# Reshaping a minibinder against a phage tail fiber protein

A lone phenylalanine, set in a loop beside a helix, was the one aromatic residue in the binding site on this phage tail fiber protein. An 85-residue minibinder of three helices lay across both loop and helix. All structures and effects on binding described here came from computation, and none was measured.

Target sequence: MALKLRTVKTYPLDGSTVDFNITFEYLARKFVSVTLSSKDRKELILNQDFRFTTKTQITTTRAWSSSDGYTMIEIRRYTSATDRLVDFSDGSILRAYDLNIAQVQTLHVAEEARDLTADTIGVNNDGNLDARGRRI

Starting binder sequence: SEEERERRRLLRELRELFEEQQRLIRELIKLFGSEELLEAKKYGQEIMEKIEAMDGLSIEEIKEMIEQFREAIRELREEIAEARQ

Here is the predicted structure of the unmutated complex.
């Protein structure tokens, strides 16, 4: 069957909808990227262009449409492995809960790598991919 | 003691599971070339070194960690299997 993307959800922009659901799990709000797209892309800024209204929903500060130049809104997870959510540099005791967080972080990175590769297979002539989208 | 012998046995199992997880991450790096996966591999090594350096882990904590590694391994194997389809 066709490859299903797990770390991204896109919605059409209709000029009136401002509430968009997050369909994937994430470890921190900073790992969620919100981008308007068409031929061009515009990254929205947290607490300026959108906010989290619940754990599973973001709300944009204005409605967007094709008359603005954008046809889709993309909600995508970009987990940073260099952002150590569990830090033991001060001699703290590692618990099983802390290990679980680190294991989930690794899985999230693997899922995102798969989805980014699927988005760009065969048609991208750029030299690099953007870790937050289709360009690096 | 019997408890200490069991603890050592469980820590050896945990190390074996960690090594399998590291092998699976290496396979994913080959498949996707992700810099974030390389960082995740380094992070995992740091965590395992910390676990092995700690003396205060209970048998119940170690057993829970074993189950977490087993689940992580299962999920990583699924990612690899899907990538090869």
């Amino acid at each position: 069957m066709a490859l299903k993307l797990r770390t991204v959800k896109t919605y059409p922009l209709d000029g009136s909808t401002v509430d968009f659901n997050i369909t994937f799990e994430y470890l921190a709000r900073k790992f969620v990227s919100v981008t308007l797209s068409s031929k061009d892309r515009k990254e929205l800024i947290l607490n300026q262009d959108f906010r989290f209204t619940t754990k599973t929903q973001i709300t944009t500060t204005r409605a967007w449409s094709s008359s603005d130049g954008y046809t889709m809104i993309e909600i995508r997870r970009y987990t940073s492995a260099t952002d150590r959510l569990v830090d033991f540099s001060d001699g703290s005791i590692l618990r099983a809960y802390d290990l679980n967080i680190a294991q989930v972080q690794t899985l999230h990175v693997a899922e995102e790598a798969r989805d980014l590769t699927a988005d760009t297979i065969g048609v991208n002539n750029d030299g690099n991919l953007d870790a937050r989208g289709r360009r690096i | 003691s019997e408890e200490e012998r069991e603890r050592r046995r469980l820590l050896r199992e945990l190390r074996e599971l960690f090594e399998e997880q590291q092998r699976l991450i290496r396979e994913l790096i080959k498949l996707f070339g992700s810099e974030e996966l390389l960082e995740a591999k380094k992070y995992g090594q740091e965590i395992m070194e910390k676990i092995e350096a700690m003396d205060g882990l209970s048998i119940e904590e170690i057993k829970e960690m074993i189950e977490q590694f087993r689940e992580a391994i299962r999920e990583l194997r699924e990612e690899i299997a899907e990538a090869r389809q």

In each round, a script made several swaps in the working design, meaning the best binder so far. Because the swaps came together, an outcome belonged to the whole set, and the contacts could only suggest which swap mattered.

## Round 1: L37Y + E39N + E75R

L37Y + E39N + E75R was predicted to impair binding. On binder helix 2, Leu37 had rested against the target's Val109 and Ala110, whereas tyrosine touched Ala110 and Ala113 in a shifted pose. Asn39 gave up a salt bridge to target Arg84. Arg75, on helix 3, gained one to target Glu111, apparently too little compensation.

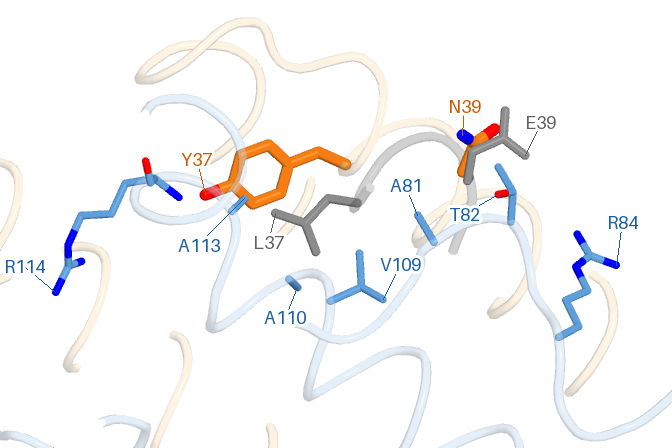
L37Y and E39N near target Arg84, Val109 and Ala110, with old side chains in gray, new ones in orange and target residues in blue. Throughout, dashed lines are the polar contacts of just the one model drawn; the discussion ignores those that don't recur across predictions.

## Round 2: E39D + E79K

Predicted binding fell sharply with E39D + E79K. Asp39 kept its charge but, being shorter, no longer paired with target Arg84. On helix 3, Lys79 replaced a salt bridge to target Arg6 with a meeting of positive charges. Losing both pairs probably outweighed any relief of the repulsion between Glu79 and target Glu111.

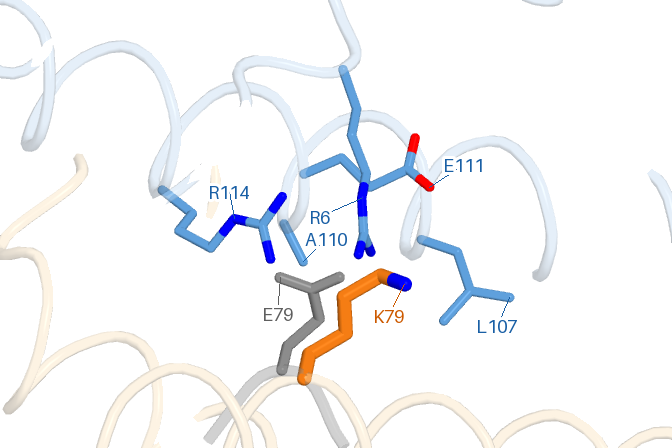
E79K among target Arg6, Glu111 and Arg114.

## Round 3: I47Q + M54N + M65A

I47Q + M54N + M65A was predicted to impair binding severely. Met54, in a binder loop, had covered the target's Ile93 and Leu94, while Met65 on helix 3 lay against its Arg95, Ala96 and Leu99. The shorter replacements hardly reached this patch. Gln47 added hydrogen bonds to target Gln103 and the Leu99 backbone, seemingly a poor exchange for the nonpolar contact.

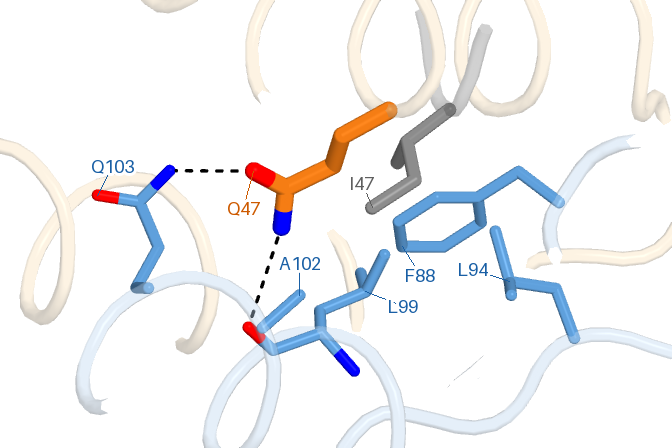
I47Q with target Phe88, Leu99 and Gln103.

## Round 4: F32Y + E61S + E79A

A large loss of binding was predicted for F32Y + E61S + E79A. On helix 1, Phe32 had spanned target Ala113, Arg114 and Thr117, but tyrosine kept only Thr117. Ser61 lost a hydrogen bond to the target's Ala96 backbone, and Ala79 lost the bridge to its Arg6. The binder also moved, making the cause hard to locate.

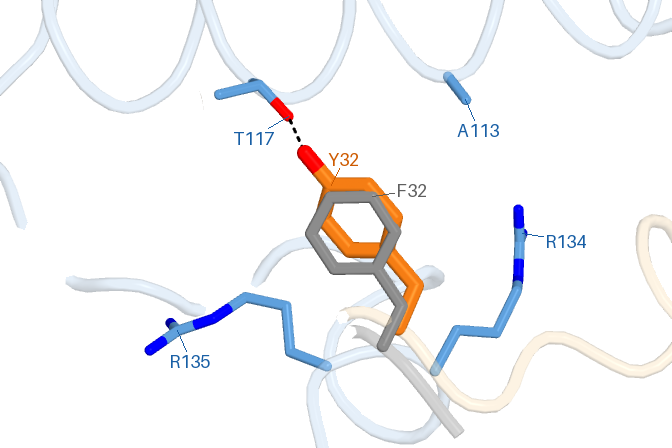
F32Y near target Ala113 and Thr117, with the old binder superimposed on the new pose.

## Round 5: M54Q + A81E

M54Q + A81E was predicted to improve binding, and both swaps entered the working design. Gln54 preserved methionine's contacts with target Ile93 and Leu94 and added a hydrogen bond to the Leu94 backbone. Glutamine offered similar reach with a polar tip, a plausible fit for a loop presenting both greasy side chains and free backbone groups. Binder position 81 made no lasting contact before or after, so Gln54 seemed the likelier contributor.

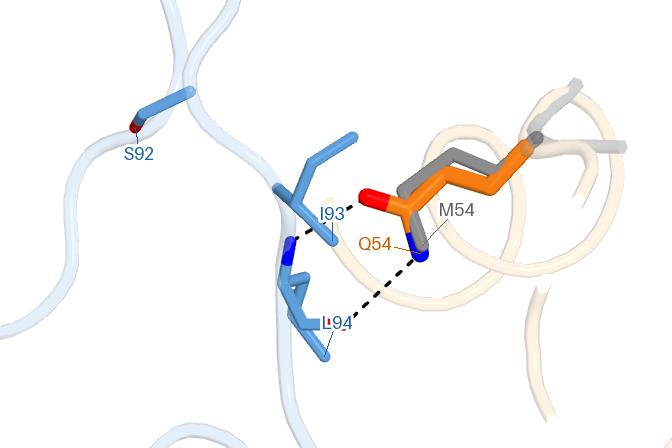
M54Q beside target Ser92, Ile93 and Leu94.

## Round 6: S34W + Q54W + E79D

Together, S34W + Q54W + E79D greatly impaired predicted binding. Trp34, in a binder loop, found new contacts with target Glu112, Ala113 and Leu116, but Trp54 let go of target Leu94, hydrogen bond included. Glu79 had by now been bridging target Arg6 and Arg114, and aspartate kept only the Arg6 bridge. The added bulk apparently could not replace these specific interactions.

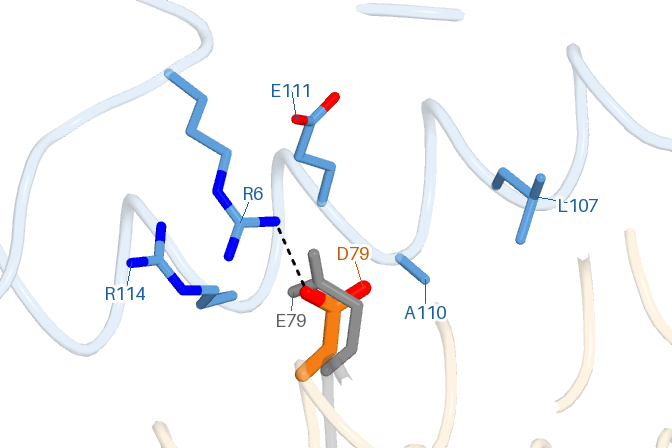
E79D with target Arg6, Glu111 and Arg114.

## Round 7: A40M + Q68S + E82L

Predicted binding improved with A40M + Q68S + E82L, and all three were carried forward. On helix 2, Ala40 had touched only target Thr106, while methionine also reached the target's Ala81, Gln105 and Val109, suggesting that it filled spare room.

On helix 3, Ser68 lost contact with target Ala96 but still met Leu99 and hydrogen-bonded to Asn100. Leu82 traded salt bridges to target Arg6 and Arg114 for packing against Arg114, and the binder's Glu78 took up Arg6. The gain came even though Glu39 lost its bridge to target Arg84.

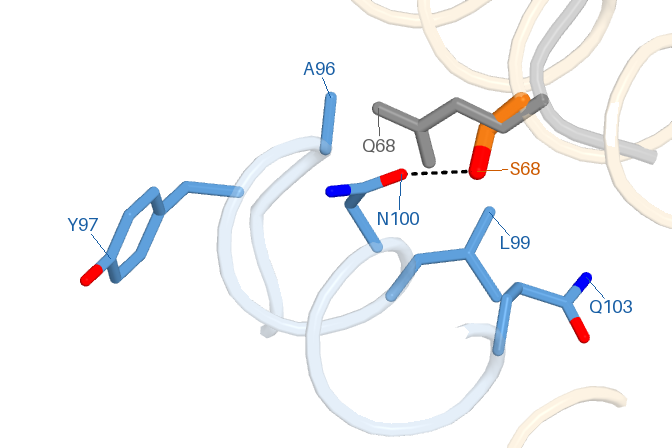
Q68S near target Ala96, Leu99 and Asn100.

## Round 8: L37W + L82I

The pair L37W + L82I was predicted to impair binding. Both positions kept their target partners, Val109 and Ala110 for Trp37 and Arg114 for Ile82, so their own contacts explained little. The binder's Met40, however, lost touch with target Val109, perhaps because the large indole crowded it.

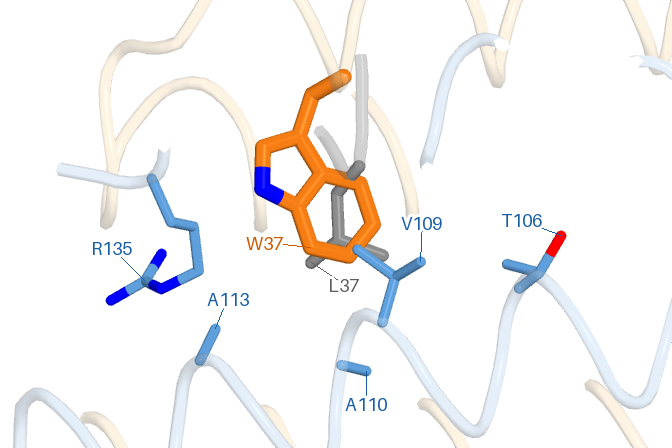
L37W beside target Thr106, Val109 and Ala110.

## Round 9: L57T + A83P

L57T + A83P left predicted binding about the same, and neither swap was kept. Leu57, in a binder loop, had only grazed target Ile93 and Leu94, so threonine had little to lose. Near the end of helix 3, the Pro83 backbone gained a hydrogen bond to target Arg114, while Glu78 lost its bridge to target Arg6.

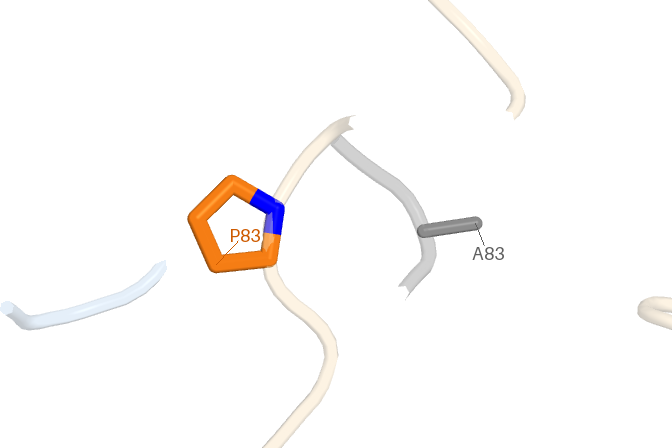
A83P with the old binder superimposed on the new pose and no target residue near enough to draw.

## Round 10: L37V + Q54Y + E79W

Modelled binding suffered badly under L37V + Q54Y + E79W. Val37 fell out of contact with the target helix. Tyr54 left the target's Ile93 and Leu94 for Arg95, Ala96 and Leu99, and Trp79 exchanged a salt bridge to target Arg114 for packing there and on Ala113 and Thr117. The pose shifted, suggesting that the large rings found their new partners at the expense of the existing fit.

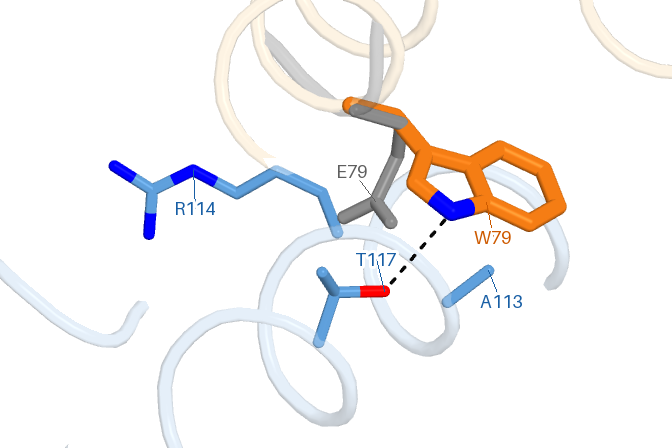
E79W near target Ala113, Arg114 and Thr117, with the old binder overlaid on the new pose.

## Round 11: F32Y + L82F

No clear change in binding was predicted for F32Y + L82F, so the working design stood. This time Tyr32 retained target Ala113, Arg114 and Thr117, which argued against blaming tyrosine alone for round 4. Phe82 stayed on target Arg114 and also reached Lys4. A new bridge from Glu79 to that lysine may have offset the one lost between Glu78 and target Arg6.

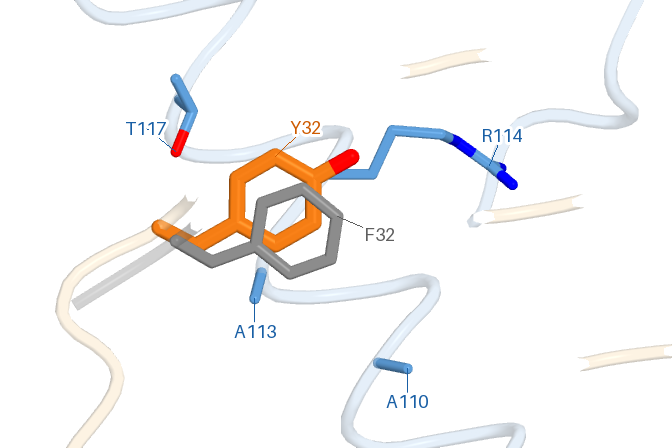
F32Y with target Ala113, Arg114 and Thr117.

## Round 12: L37Q + M40P + A83V

L37Q + M40P + A83V was predicted to impair binding drastically. The binder could not be placed reliably, leaving no new contacts to interpret. Leu37 and Met40 had both rested on the target helix around Val109. Proline, lacking a backbone amide hydrogen, may have disrupted helix 2, while glutamine made a nonpolar contact point polar.

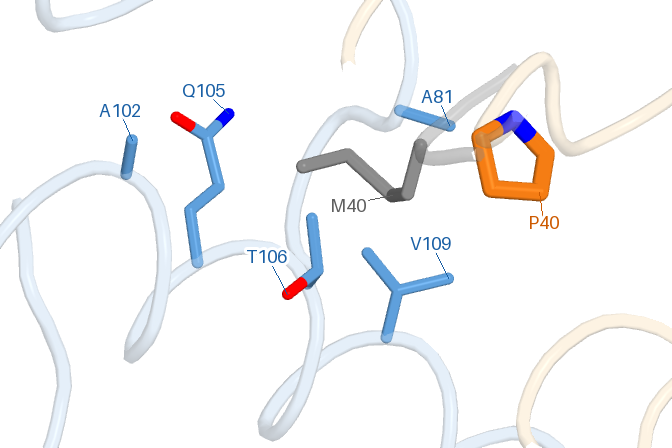
M40P with target Gln105, Thr106 and Val109.

## Round 13: Y43F + Q54E + E79F

With Y43F + Q54E + E79F, predicted binding weakened. On helix 2, Phe43 lost tyrosine's hydrogen bond to the target's Val86 backbone, although its ring met Arg84, Val86 and Phe88. Glu54 lost target Leu94, plausibly because a carboxylate cannot donate a hydrogen bond as an amide can. Phe79 lay against target Arg114 but could form no salt bridge.

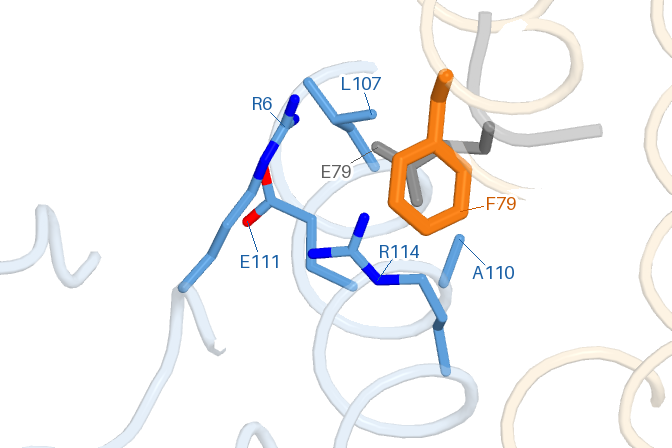
E79F among target Ala110, Glu111 and Arg114.

## Round 14: M65S + A83E

The swaps M65S + A83E were expected to impair binding greatly. Met65 had nestled among target Leu94, Arg95, Ala96 and Leu99, whereas serine only brushed the last two, and nearby binder residues lost contacts too. Position 83 had little contact in either form. As in round 3, shortening Met65 looked like a costly loss of nonpolar packing.

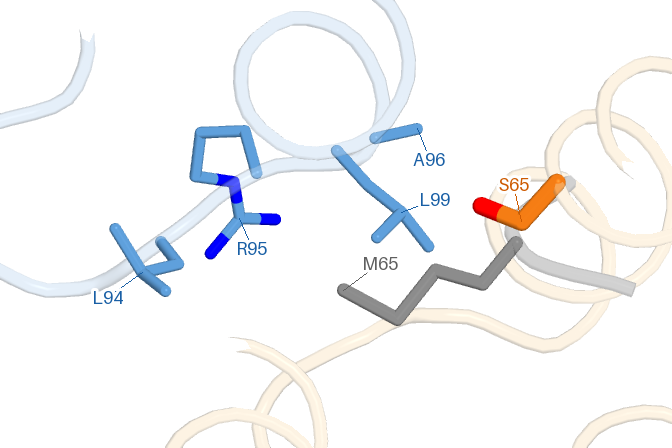
M65S with target Leu94, Arg95, Ala96 and Leu99.

## Round 15: E36A + E75N

E36A + E75N made little difference to predicted binding and was not adopted. On helix 2, Ala36 gave up most of glutamate's contact with target Ala81, while Asn75 still leaned on target Leu107. Neither glutamate had formed a salt bridge, which may be why their charges seemed dispensable.

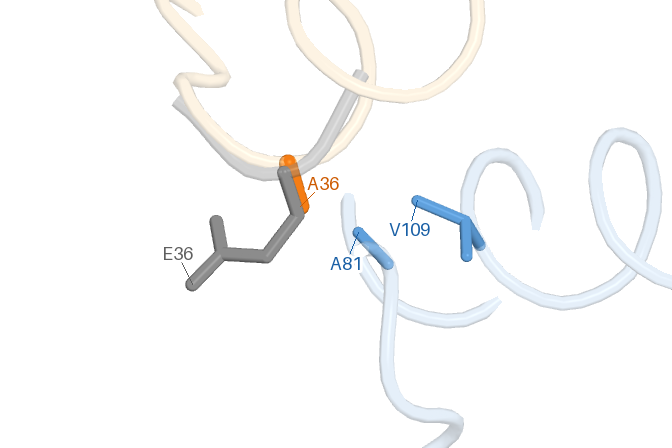
E36A near target Ala81 and Val109.

## Round 16: L37R + G56K + E61R

A steep decline in predicted binding followed L37R + G56K + E61R. Arg37 hydrogen-bonded to the target's Val109 backbone but lost leucine's packing, and Lys56, in a binder loop, found no stable partner. Glu61 had held the target's Arg95 by a salt bridge and its Ala96 backbone by a hydrogen bond. Arginine lost both, and its positive charge probably suited that neighborhood poorly.

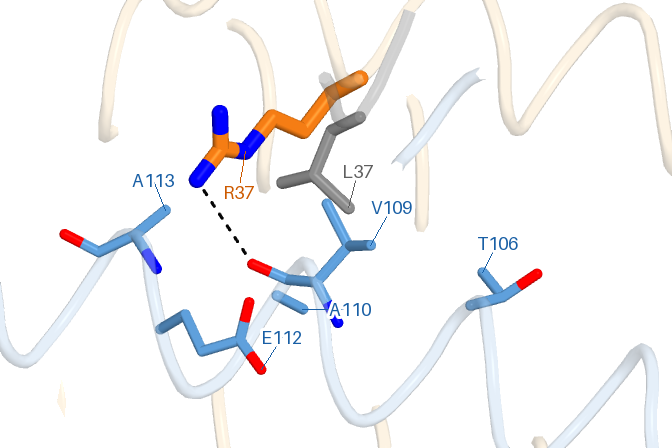
L37R beside target Val109, Ala110 and Glu112.

## Round 17: E46R + E79Q

Binding was predicted to hold roughly steady with E46R + E79Q, and the working design stayed unchanged. Arg46, on helix 2, abandoned a salt bridge to target Arg84. Gln79 replaced the bridge to target Arg114 with a hydrogen bond and removed a negative charge beside target Glu111. Glutamate's length and polarity may therefore have mattered more at position 79 than its charge.

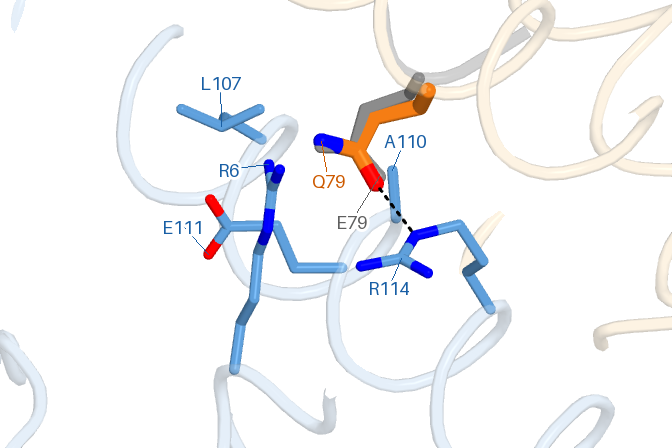
E79Q with target Arg6, Glu111 and Arg114.

## Round 18: F32H + Y43F + E64R

F32H + Y43F + E64R was about neutral for predicted binding and was set aside. His32 stayed against target Ala113 and Arg114 and hydrogen-bonded to Thr117, while Arg64 on helix 3 settled onto target Ala96. Phe43 again exchanged its hydrogen bond for wider ring contact, hinting that the loss in round 13 owed more to the swaps at 54 or 79.

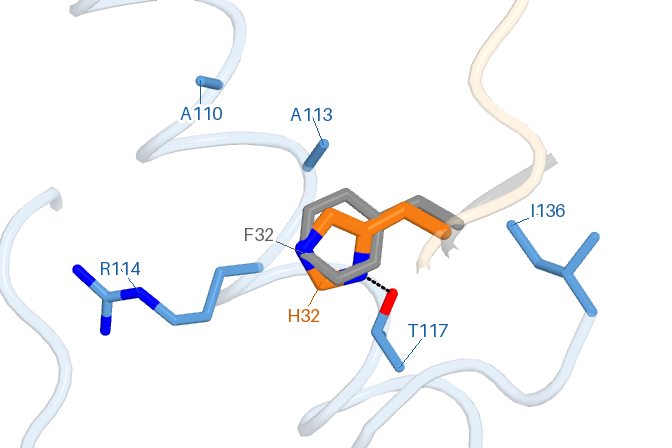
F32H near target Ala113, Arg114 and Thr117.

## Round 19: F32L + F69Y

Predicted binding was essentially unchanged by F32L + F69Y, which was not retained. Leu32 covered the same target residues as phenylalanine, Ala113, Arg114 and Thr117, so an aromatic ring seemed unnecessary. On helix 3, Tyr69 kept target Leu99 and Gln103, and its hydroxyl gained no hydrogen bond across the interface.

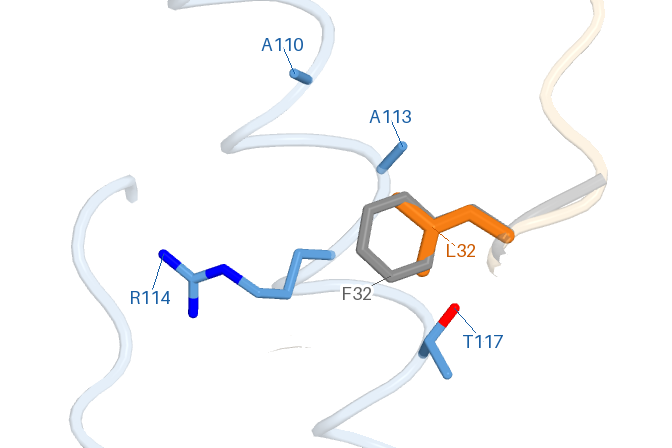
F32L beside target Ala113, Arg114 and Thr117.

## The resulting design

The best design was the one from round 7, carrying A40M + M54Q + Q68S + A81E + E82L. It was predicted to bind far better than the starting binder, with a confidently modelled interface.

Final binder sequence: SEEERERRRLLRELRELFEEQQRLIRELIKLFGSEELLEMKKYGQEIMEKIEAQDGLSIEEIKEMIESFREAIRELREEIELARQ

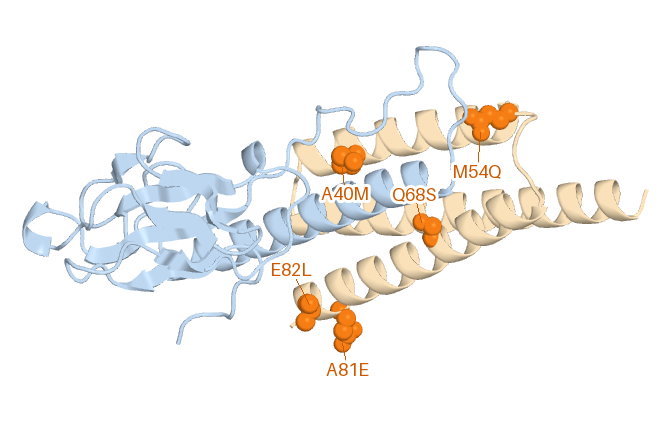
The whole final complex, with the target in pale blue, the binder in pale orange and side chains that differ from the start as orange spheres.

## What this target wanted from a binder

The predictions favored nonpolar packing in two areas. Around the target's Leu94 and Leu99, they favored the long side chain of Met65, supported by the binder's Ile47, Ile51 and Phe69, with Ile47 and Lys50 covering target Phe88. Around the target's Thr106 and Val109, they favored a flexible Met40 beside a medium-sized Leu37. Every set that replaced Leu37 impaired predicted binding, although no swap was ever tested alone.

Among polar contacts, the predictions favored side chains of suitable reach: glutamine at 54 for the target's Leu94 backbone, glutamate at 61 for its Arg95 and Ala96, and glutamate or glutamine at 79 for its Arg114. Binder position 32 accepted tyrosine, histidine or leucine in the later rounds, and individual salt bridges to target Arg84 appeared expendable.

The predictions argued against shortening Met65, putting proline at 40, placing positive charge at 61 or 79, and introducing large aromatic rings at 37, 54 or 79. They favored swaps that added contact while preserving the packing already in place.